# Swapping side chains on a minibinder for a DUF1349 protein

The target is a DUF1349 domain-containing protein from Alphaproteobacteria.

Target sequence: MKLENLIDFEWLNEPENVNFADKEIRLVANANTDFWQALHHQIKKDNAHFFYKKTEGNFSFVVKWRFENTTPFKQCGIMARIDERNWFKASLLSKDENSPEIGTCLTVQGYSDWAGAMLSDMPNEIFYKLERRGDDFVCYYSLDGQTYIRLRQFYLRGVESEIKIGAYLASPQNESFEAVLDEIDFA

Starting minibinder: QRANVTVEIGPLTVNQMTKLTFILHKKFEGVEGNIDSKKLILTVDMKLSDYDEVKKTVEDFVKENGN

A model of the two together, with the target as the first chain:
């Protein structure tokens, strides 16, 4: 990754610490952070960290994360966002080492969902790919950067022009989370 | 013997610090930047031989973006 190619990226809710060295970004997510909307339960979390660029038109976008431990529910993933009530995220979301889960959340008008699948093992690195054609999107993950597995096809209403895309991280419980972002590819 | 030097740059917004860090990574090899978002301090580690040019780049950035 060439850090100088990221000049158009910026933060929503900057993390407590960011280190830019060599060809990677080391990030520390604040405790008690998430992106989650459940207005029917009076839950609104929009304080997690999002490193993004604004873009128009079709694209293919890849991020690679490295980490030591994502339990419990520590997240580093990919996000497409219109606003606080309309967005998509993909991440690992694992309760413990025996419950390795990967999934997606599509939030429409403040109502989040979760669709997940169990993995065989807890990974320590992962790739996410997001492809856009018009207002239609497909998200994939890869454990090796070569074989991509589709996670979700989805739609974001009214995004035909500009959207924010990028890497996100969160730590919903009362502890911080350190992860390394070592690849960002936009085409 | 060349050594590295470290400077603290602030106050800037975190997005300004991020942009400055990427500008420095474009111009100089071996630059490391660290942002403390609570203190609003960017710490830059660089080769001593690059110090004067890094300092100039930082000053120009602050002048153009620190209004």
């Amino acid at each position: 990754m060439k850090l100088e190619n990221l000049i158009d990226f910026e933060w929503l809710n900057e993390p407590e610490n960011v280190n830019f060295a060599d060809k990677e970004i080391r990030l520390v997510a604040n405790a008690n952070t998430d992106f989650w909307q459940a207005l029917h339960h009076q839950i609104k979390k929009d304080n997690a960290h999002f490193f993004y660029k604004k873009t128009e038109g079709n694209f293919s976008f890849v991020v690679k994360w490295r980490f030591e431990n994502t339990t419990p529910f520590k997240q580093c993933g990919i996000m497409a966002r219109i606003d606080e009530r309309n967005w998509f995220k993909a991440s690992l979301l694992s309760k413990d080492e025996n419950s390795p889960e990967i999934g997606t959340c599509l939030t429409v008008q403040g109502y989040s969902d979760w669709a997940g699948a169990m993995l065989s093992d807890m990974p320590n690195e992962i790739f996410y790919k997001l492809e856009r054609r018009g207002d239609d999107f497909v998200c994939y993950y890869s454990l090796d950067g070569q074989t991509y597995i589709r996670l979700r096809q989805f739609y974001l209403r009214g995004v035909e022009s500009e959207i924010k895309i990028g890497a996100y991280l969160a730590s919903p419980q009362n502890e911080s989370f350190e992860a390394v972002l070592d690849e960002i590819d936009f085409a | 013997q060349r050594a590295n030097v470290t400077v603290e740059i602030g106050p800037l917004t975190v997005n300004q610090m991020t942009k400055l860090t990427f500008i420095l990574h474009k111009k100089f090899e071996g630059v490391e930047g660290n942002i403390d978002s609570k203190k609003l301090i960017l710490t830059v580690d660089m080769k001593l031989s690059d110090y004067d040019e890094v300092k100039k780049t930082v000053e120009d950035f602050v002048k153009e973006n620190g209004n």

Every structure and binding change here is a model's prediction, not a measurement.

## Trial 1: G33L and S37K

Do G33L and S37K together favour binding or disfavour it?

Prediction: They strongly disfavour it, so the starting design remains the running best.

In the binder's second strand, L33 keeps glycine's backbone hydrogen bonds to target N19 and F20. In the following loop, K37 gains a salt bridge to target E14 but gives up serine's side-chain hydrogen bonds to the backbone of target P15 and E16. Binder E32 also loses target N19. Either swap could be responsible.

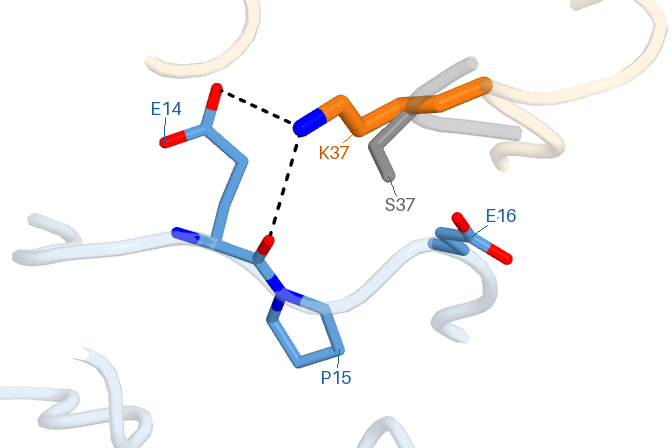
S37K beside target E14, P15 and E16, with the old side chain gray, the new one orange and target residues blue. In every panel, a dashed line is a polar contact in that particular model; the text counts only contacts that most of the models share.

## Trial 2: K26N

How does K26N alter the way the binder recognises the target?

Prediction: Recognition worsens.

On the binder's first helix, lysine and asparagine both rest against target E4. Removing a positive charge near that glutamate may not be the whole explanation, because the binder's strand also loosens: E32 leaves target A21, and I35 loses its backbone hydrogen bond to target N17.

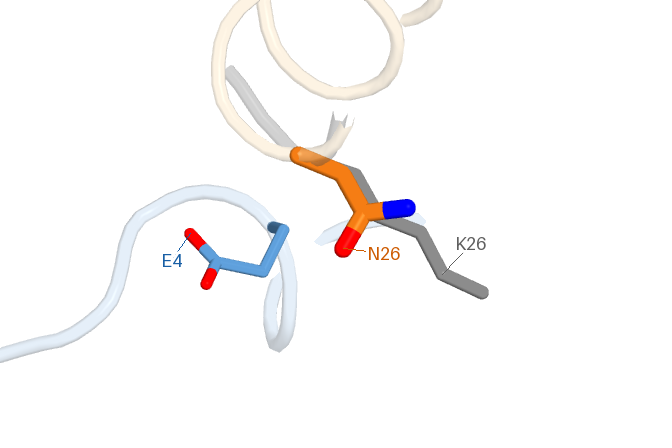
K26N next to target E4.

## Trial 3: V14Q and K19Y

Up, down, or flat: where does binding go after V14Q and K19Y?

Prediction: Down.

Both helix positions keep their partners, with Q14 against target E14 and Y19 against target I7. Meanwhile, target F20 gains contact with binder T18 and loses it with binder I35. This exchange does not clearly explain the decline.

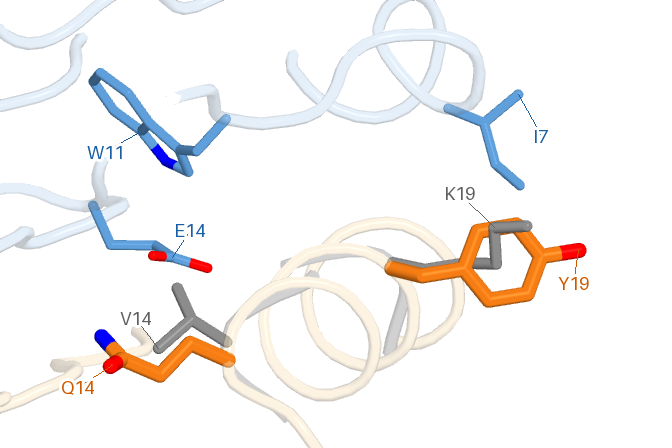
V14Q and K19Y with target I7, W11 and E14.

## Trial 4: F22D and G33V

Does pairing F22D with G33V favour binding or disfavour it?

Prediction: It strongly disfavours it, and the binder can no longer be placed reliably.

In the running best, the helix sets F22 into a hydrophobic patch formed by target L3, L6, I7, F20 and F51. Burying a charged aspartate there would probably be costly. Valine might also crowd the place where binder G33 pairs with the target backbone, so the two effects cannot be separated.

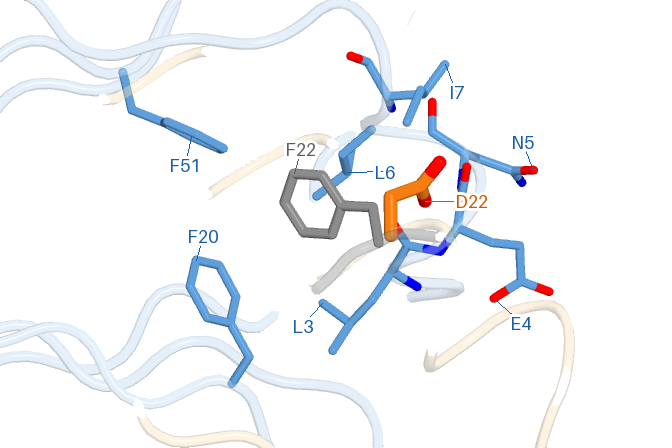
F22D laid onto the earlier design's pose, among target L3, L6, I7, F20 and F51.

## Trial 5: N34D

What does N34D do to recognition of the target?

Prediction: Recognition worsens.

On the binder's strand, aspartate keeps asparagine's hydrogen bond to target N17 and adds another to target N19. However, the side chain of binder S37 loses its bond to the backbone of target E16. The new bond may not repay that loss, or the cost of drawing a charge away from water.

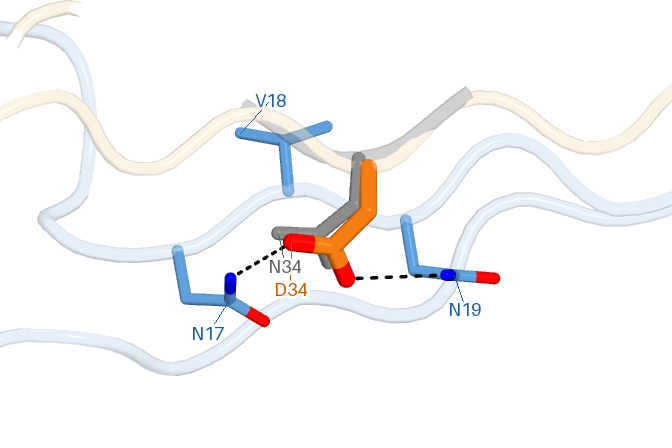
N34D alongside target N17, V18 and N19.

## Trial 6: K26R and D36F

Is binding up, down, or flat after K26R and D36F?

Prediction: Down.

Arginine preserves the helix's positive charge against target E4. On the strand, F36 only grazes target E16 and N17, as aspartate does, so its ring seems to gain little. Elsewhere, binder N15 trades contact with target E10 for new contacts with W11 and E14, and binder N34 loses its hydrogen bond to target N17. Neither swap can be singled out.

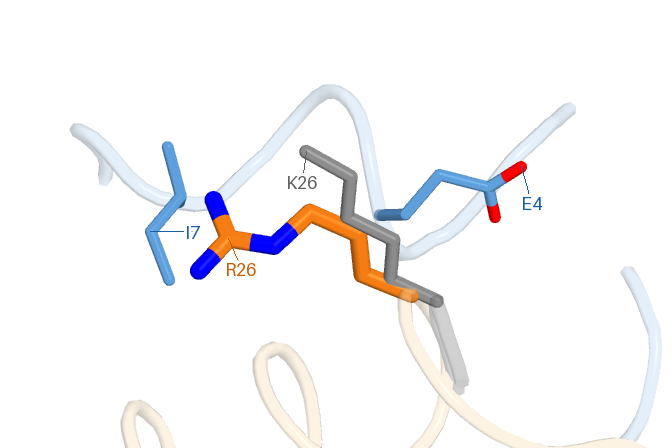
K26R near target E4 and I7.

## Trial 7: K38N

Does K38N favour binding or disfavour it?

Prediction: Neither, it seems, and the swap is not kept.

K38, in the binder's loop, forms a salt bridge with target E16, which the shorter, neutral asparagine hardly reaches. The bridge appears dispensable, perhaps because water competes well for both charges.

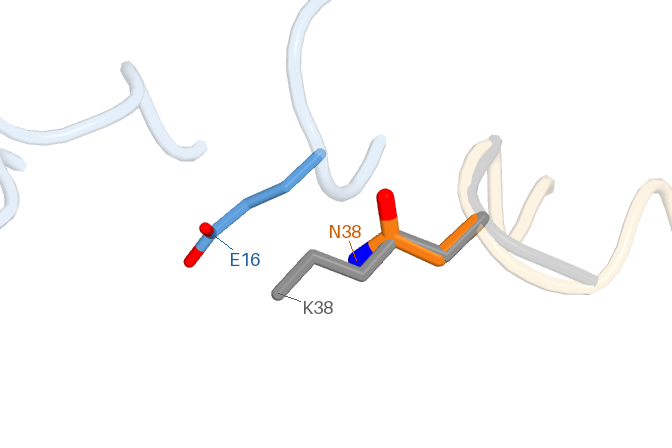
K38N beside target E16.

## Trial 8: G33W

How does G33W alter the way the binder recognises the target?

Prediction: Recognition worsens sharply.

The binder adopts a different pose. Tryptophan lies against target L3, F20, A21 and D22, but glycine's backbone hydrogen bonds to target N19 and F20 are gone. The bulky ring probably cannot fit where the two strands pair, and its new contacts seem a poor substitute.

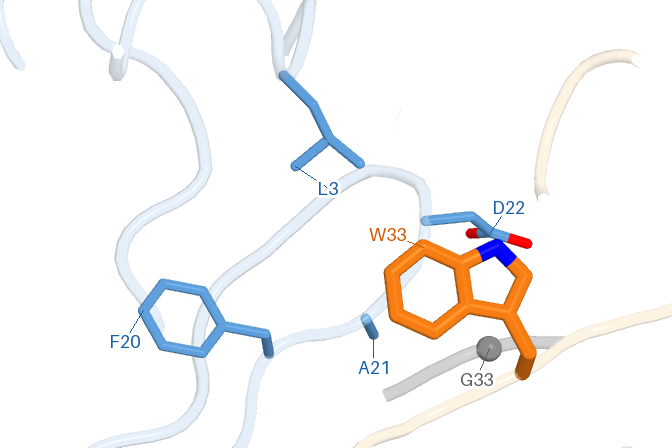
G33W with target L3, F20, A21 and D22, the old binder laid onto the new pose.

## Trial 9: N15S

Up, down, or flat: binding after N15S?

Prediction: Down.

From the binder's helix, N15 leans on target E10 and hydrogen-bonds to the backbone of target W11. Serine retains only a faint contact with W11. Although still polar, it is probably too short to do the amide's job.

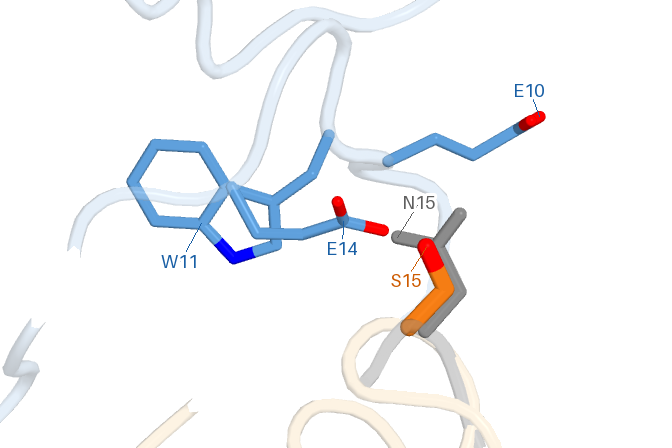
N15S facing target E10, W11 and E14.

## Trial 10: T18V and E32M

Do T18V and E32M favour binding or disfavour it?

Prediction: They strongly disfavour it.

On the helix, T18 only skims target F9, W11, F20 and F51, whereas valine settles against F20. On the strand, methionine keeps glutamate's contact with target A21 but loses target N19, hydrogen bond included. Binder K19 also parts from target I7. Valine looks suited to its aromatic surroundings, but this pair cannot show what either swap does alone.

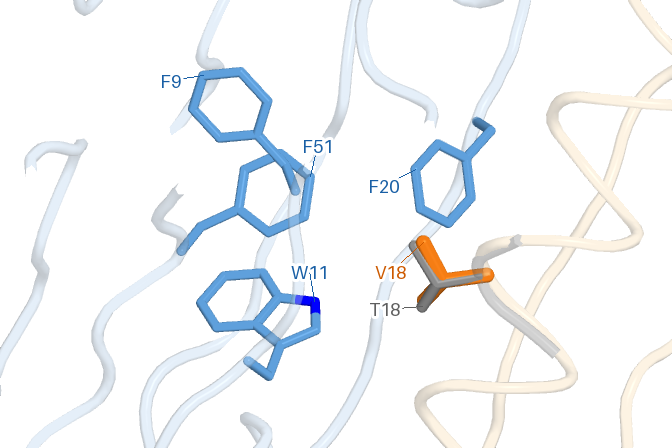
T18V among target F9, W11, F20 and F51.

## Trial 11: H25F and N34D

How do H25F and N34D change recognition of the target?

Prediction: Recognition worsens.

On the helix, phenylalanine keeps histidine's contacts with target L3 and F20 and extends to E4. Binder D34 again bonds to target N17 and N19. Since N34D is unfavourable alone, it could account for the decline, and the larger ring does not rescue it.

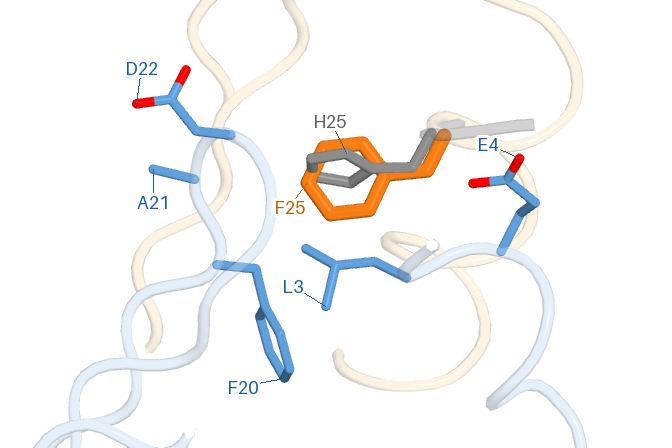
H25F beside target L3, E4 and F20.

## Trial 12: E32R

Does binding go up, go down, or stay flat after E32R?

Prediction: Roughly flat, so the starting design is still the running best.

Reversing this strand residue's charge preserves contact with target A21 and exchanges a hydrogen bond to target N19 for a salt bridge with target D22. The gain and loss may cancel, or neither may matter much.

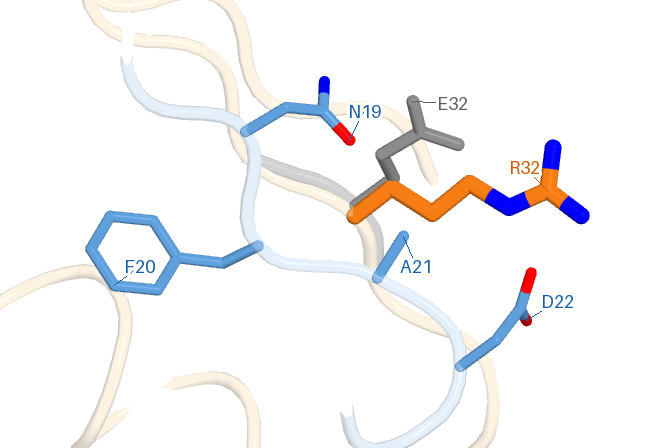
E32R with target N19, A21 and D22.

## Trial 13: H25L

Does H25L favour binding or disfavour it?

Prediction: It favours it, and H25L joins the running best.

Histidine touches target L3 and F20, while leucine rests on L3 alone. Elsewhere, binder N34 gains a hydrogen bond to target N19, and binder S37 loses its side-chain bond to the backbone of target E16. The benefit plausibly comes from putting a nonpolar side chain, in place of a polar ring, against a hydrophobic surface.

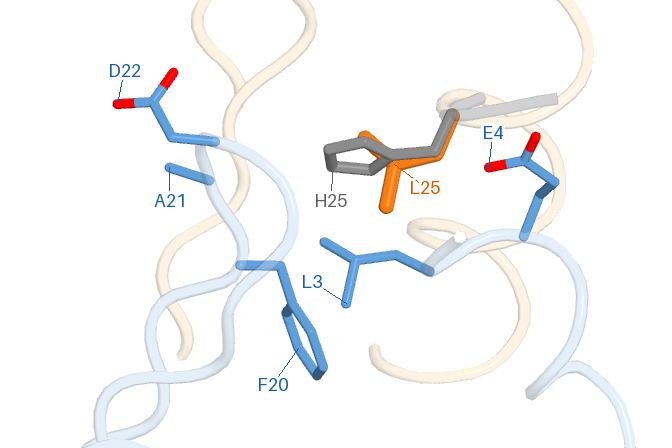
H25L near target L3, E4 and F20.

## Trial 14: T18V and F22L

How do T18V and F22L, added to H25L, alter recognition?

Prediction: Recognition improves, and both swaps are carried forward.

Valine again turns threonine's glancing contact into packing against target F20. Leucine keeps phenylalanine's contacts with target L3, L6, I7 and F20, but not F51. Binder L25 now reaches target F20, while binder I35 moves from target F20 to target V18.

The helix's aliphatic side chains may fit the patch better as a set, though neither swap is isolated. T18V's presence here also hints that E32M, or the different surroundings, drives the decline in trial 10.

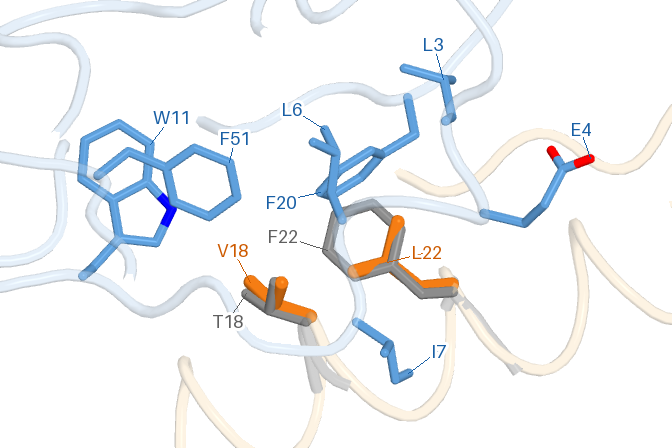
T18V and F22L among target L3, L6, I7, F20 and F51.

## Trial 15: P11K

Up, down, or flat: binding after P11K?

Prediction: Up, and P11K enters the running best.

Neither proline nor lysine makes a lasting contact with the target from this binder loop, so contacts do not explain the gain. A freer backbone or long-range attraction to the acidic target is possible, but both are guesses.

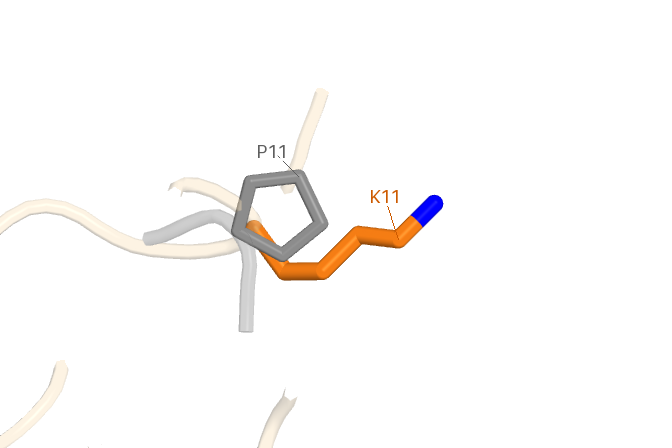
P11K, with no target residue close enough to draw.

## Trial 16: L25Q

Does L25Q favour binding or disfavour it?

Prediction: It strongly disfavours it, so leucine stays.

Leucine sits against target L3 and F20, whereas glutamine merely brushes them and target A21, D22 and K23. The binder shifts, its V18 slipping off target F20 and its N15 no longer packing against target E10 and W11. As with histidine, a polar side chain seems less suited to this spot.

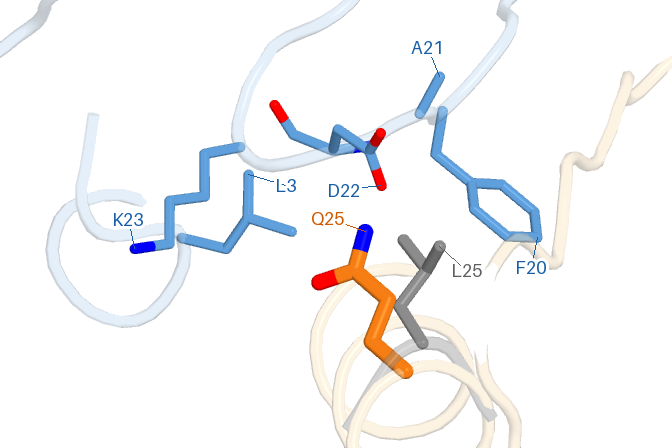
L25Q with target L3, F20, A21, D22 and K23, the old binder laid onto the new pose.

## The design with P11K, T18V, F22L and H25L

The best design overall is predicted to bind far better than the start, and its interface is modelled with confidence.

Final sequence: QRANVTVEIGKLTVNQMVKLTLILLKKFEGVEGNIDSKKLILTVDMKLSDYDEVKKTVEDFVKENGN

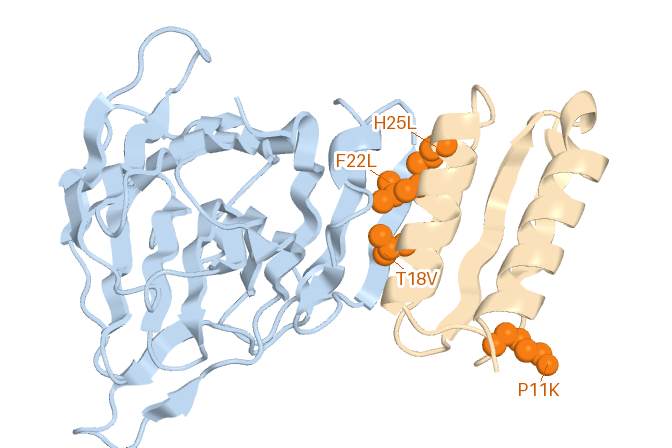
The whole final complex, with the target pale blue, the binder pale orange and the side chains that differ from the start as orange spheres.

## What this target wants from a binder

The predictions favour a helix that presents medium-sized aliphatic side chains to the hydrophobic patch around target F20. Binder V18 meets target F20 and F51, binder L22 meets target L6, I7 and F20, and binder L25 meets target L3 and F20, with binder T21 alongside. The evidence is clearest at position 25, where leucine beats both histidine and glutamine.

They also favour backbone pairing, with binder G33, I35 and S37 bonded to target F20, V18 and E16 respectively. Glycine is the safest choice at 33, since every variant replacing it fares far worse, although only tryptophan is tested alone. Among the binder's polar positions, asparagine is preferred to serine at 15 and to aspartate at 34, and lysine to asparagine at 26. Lysine at 11 helps without a steady contact.

The models argue against polar or charged groups in the hydrophobic patch and against bulk where the strands meet. They give little reason to chase salt bridges, since losing one at binder position 38 or gaining one at 32 leaves predicted binding about the same.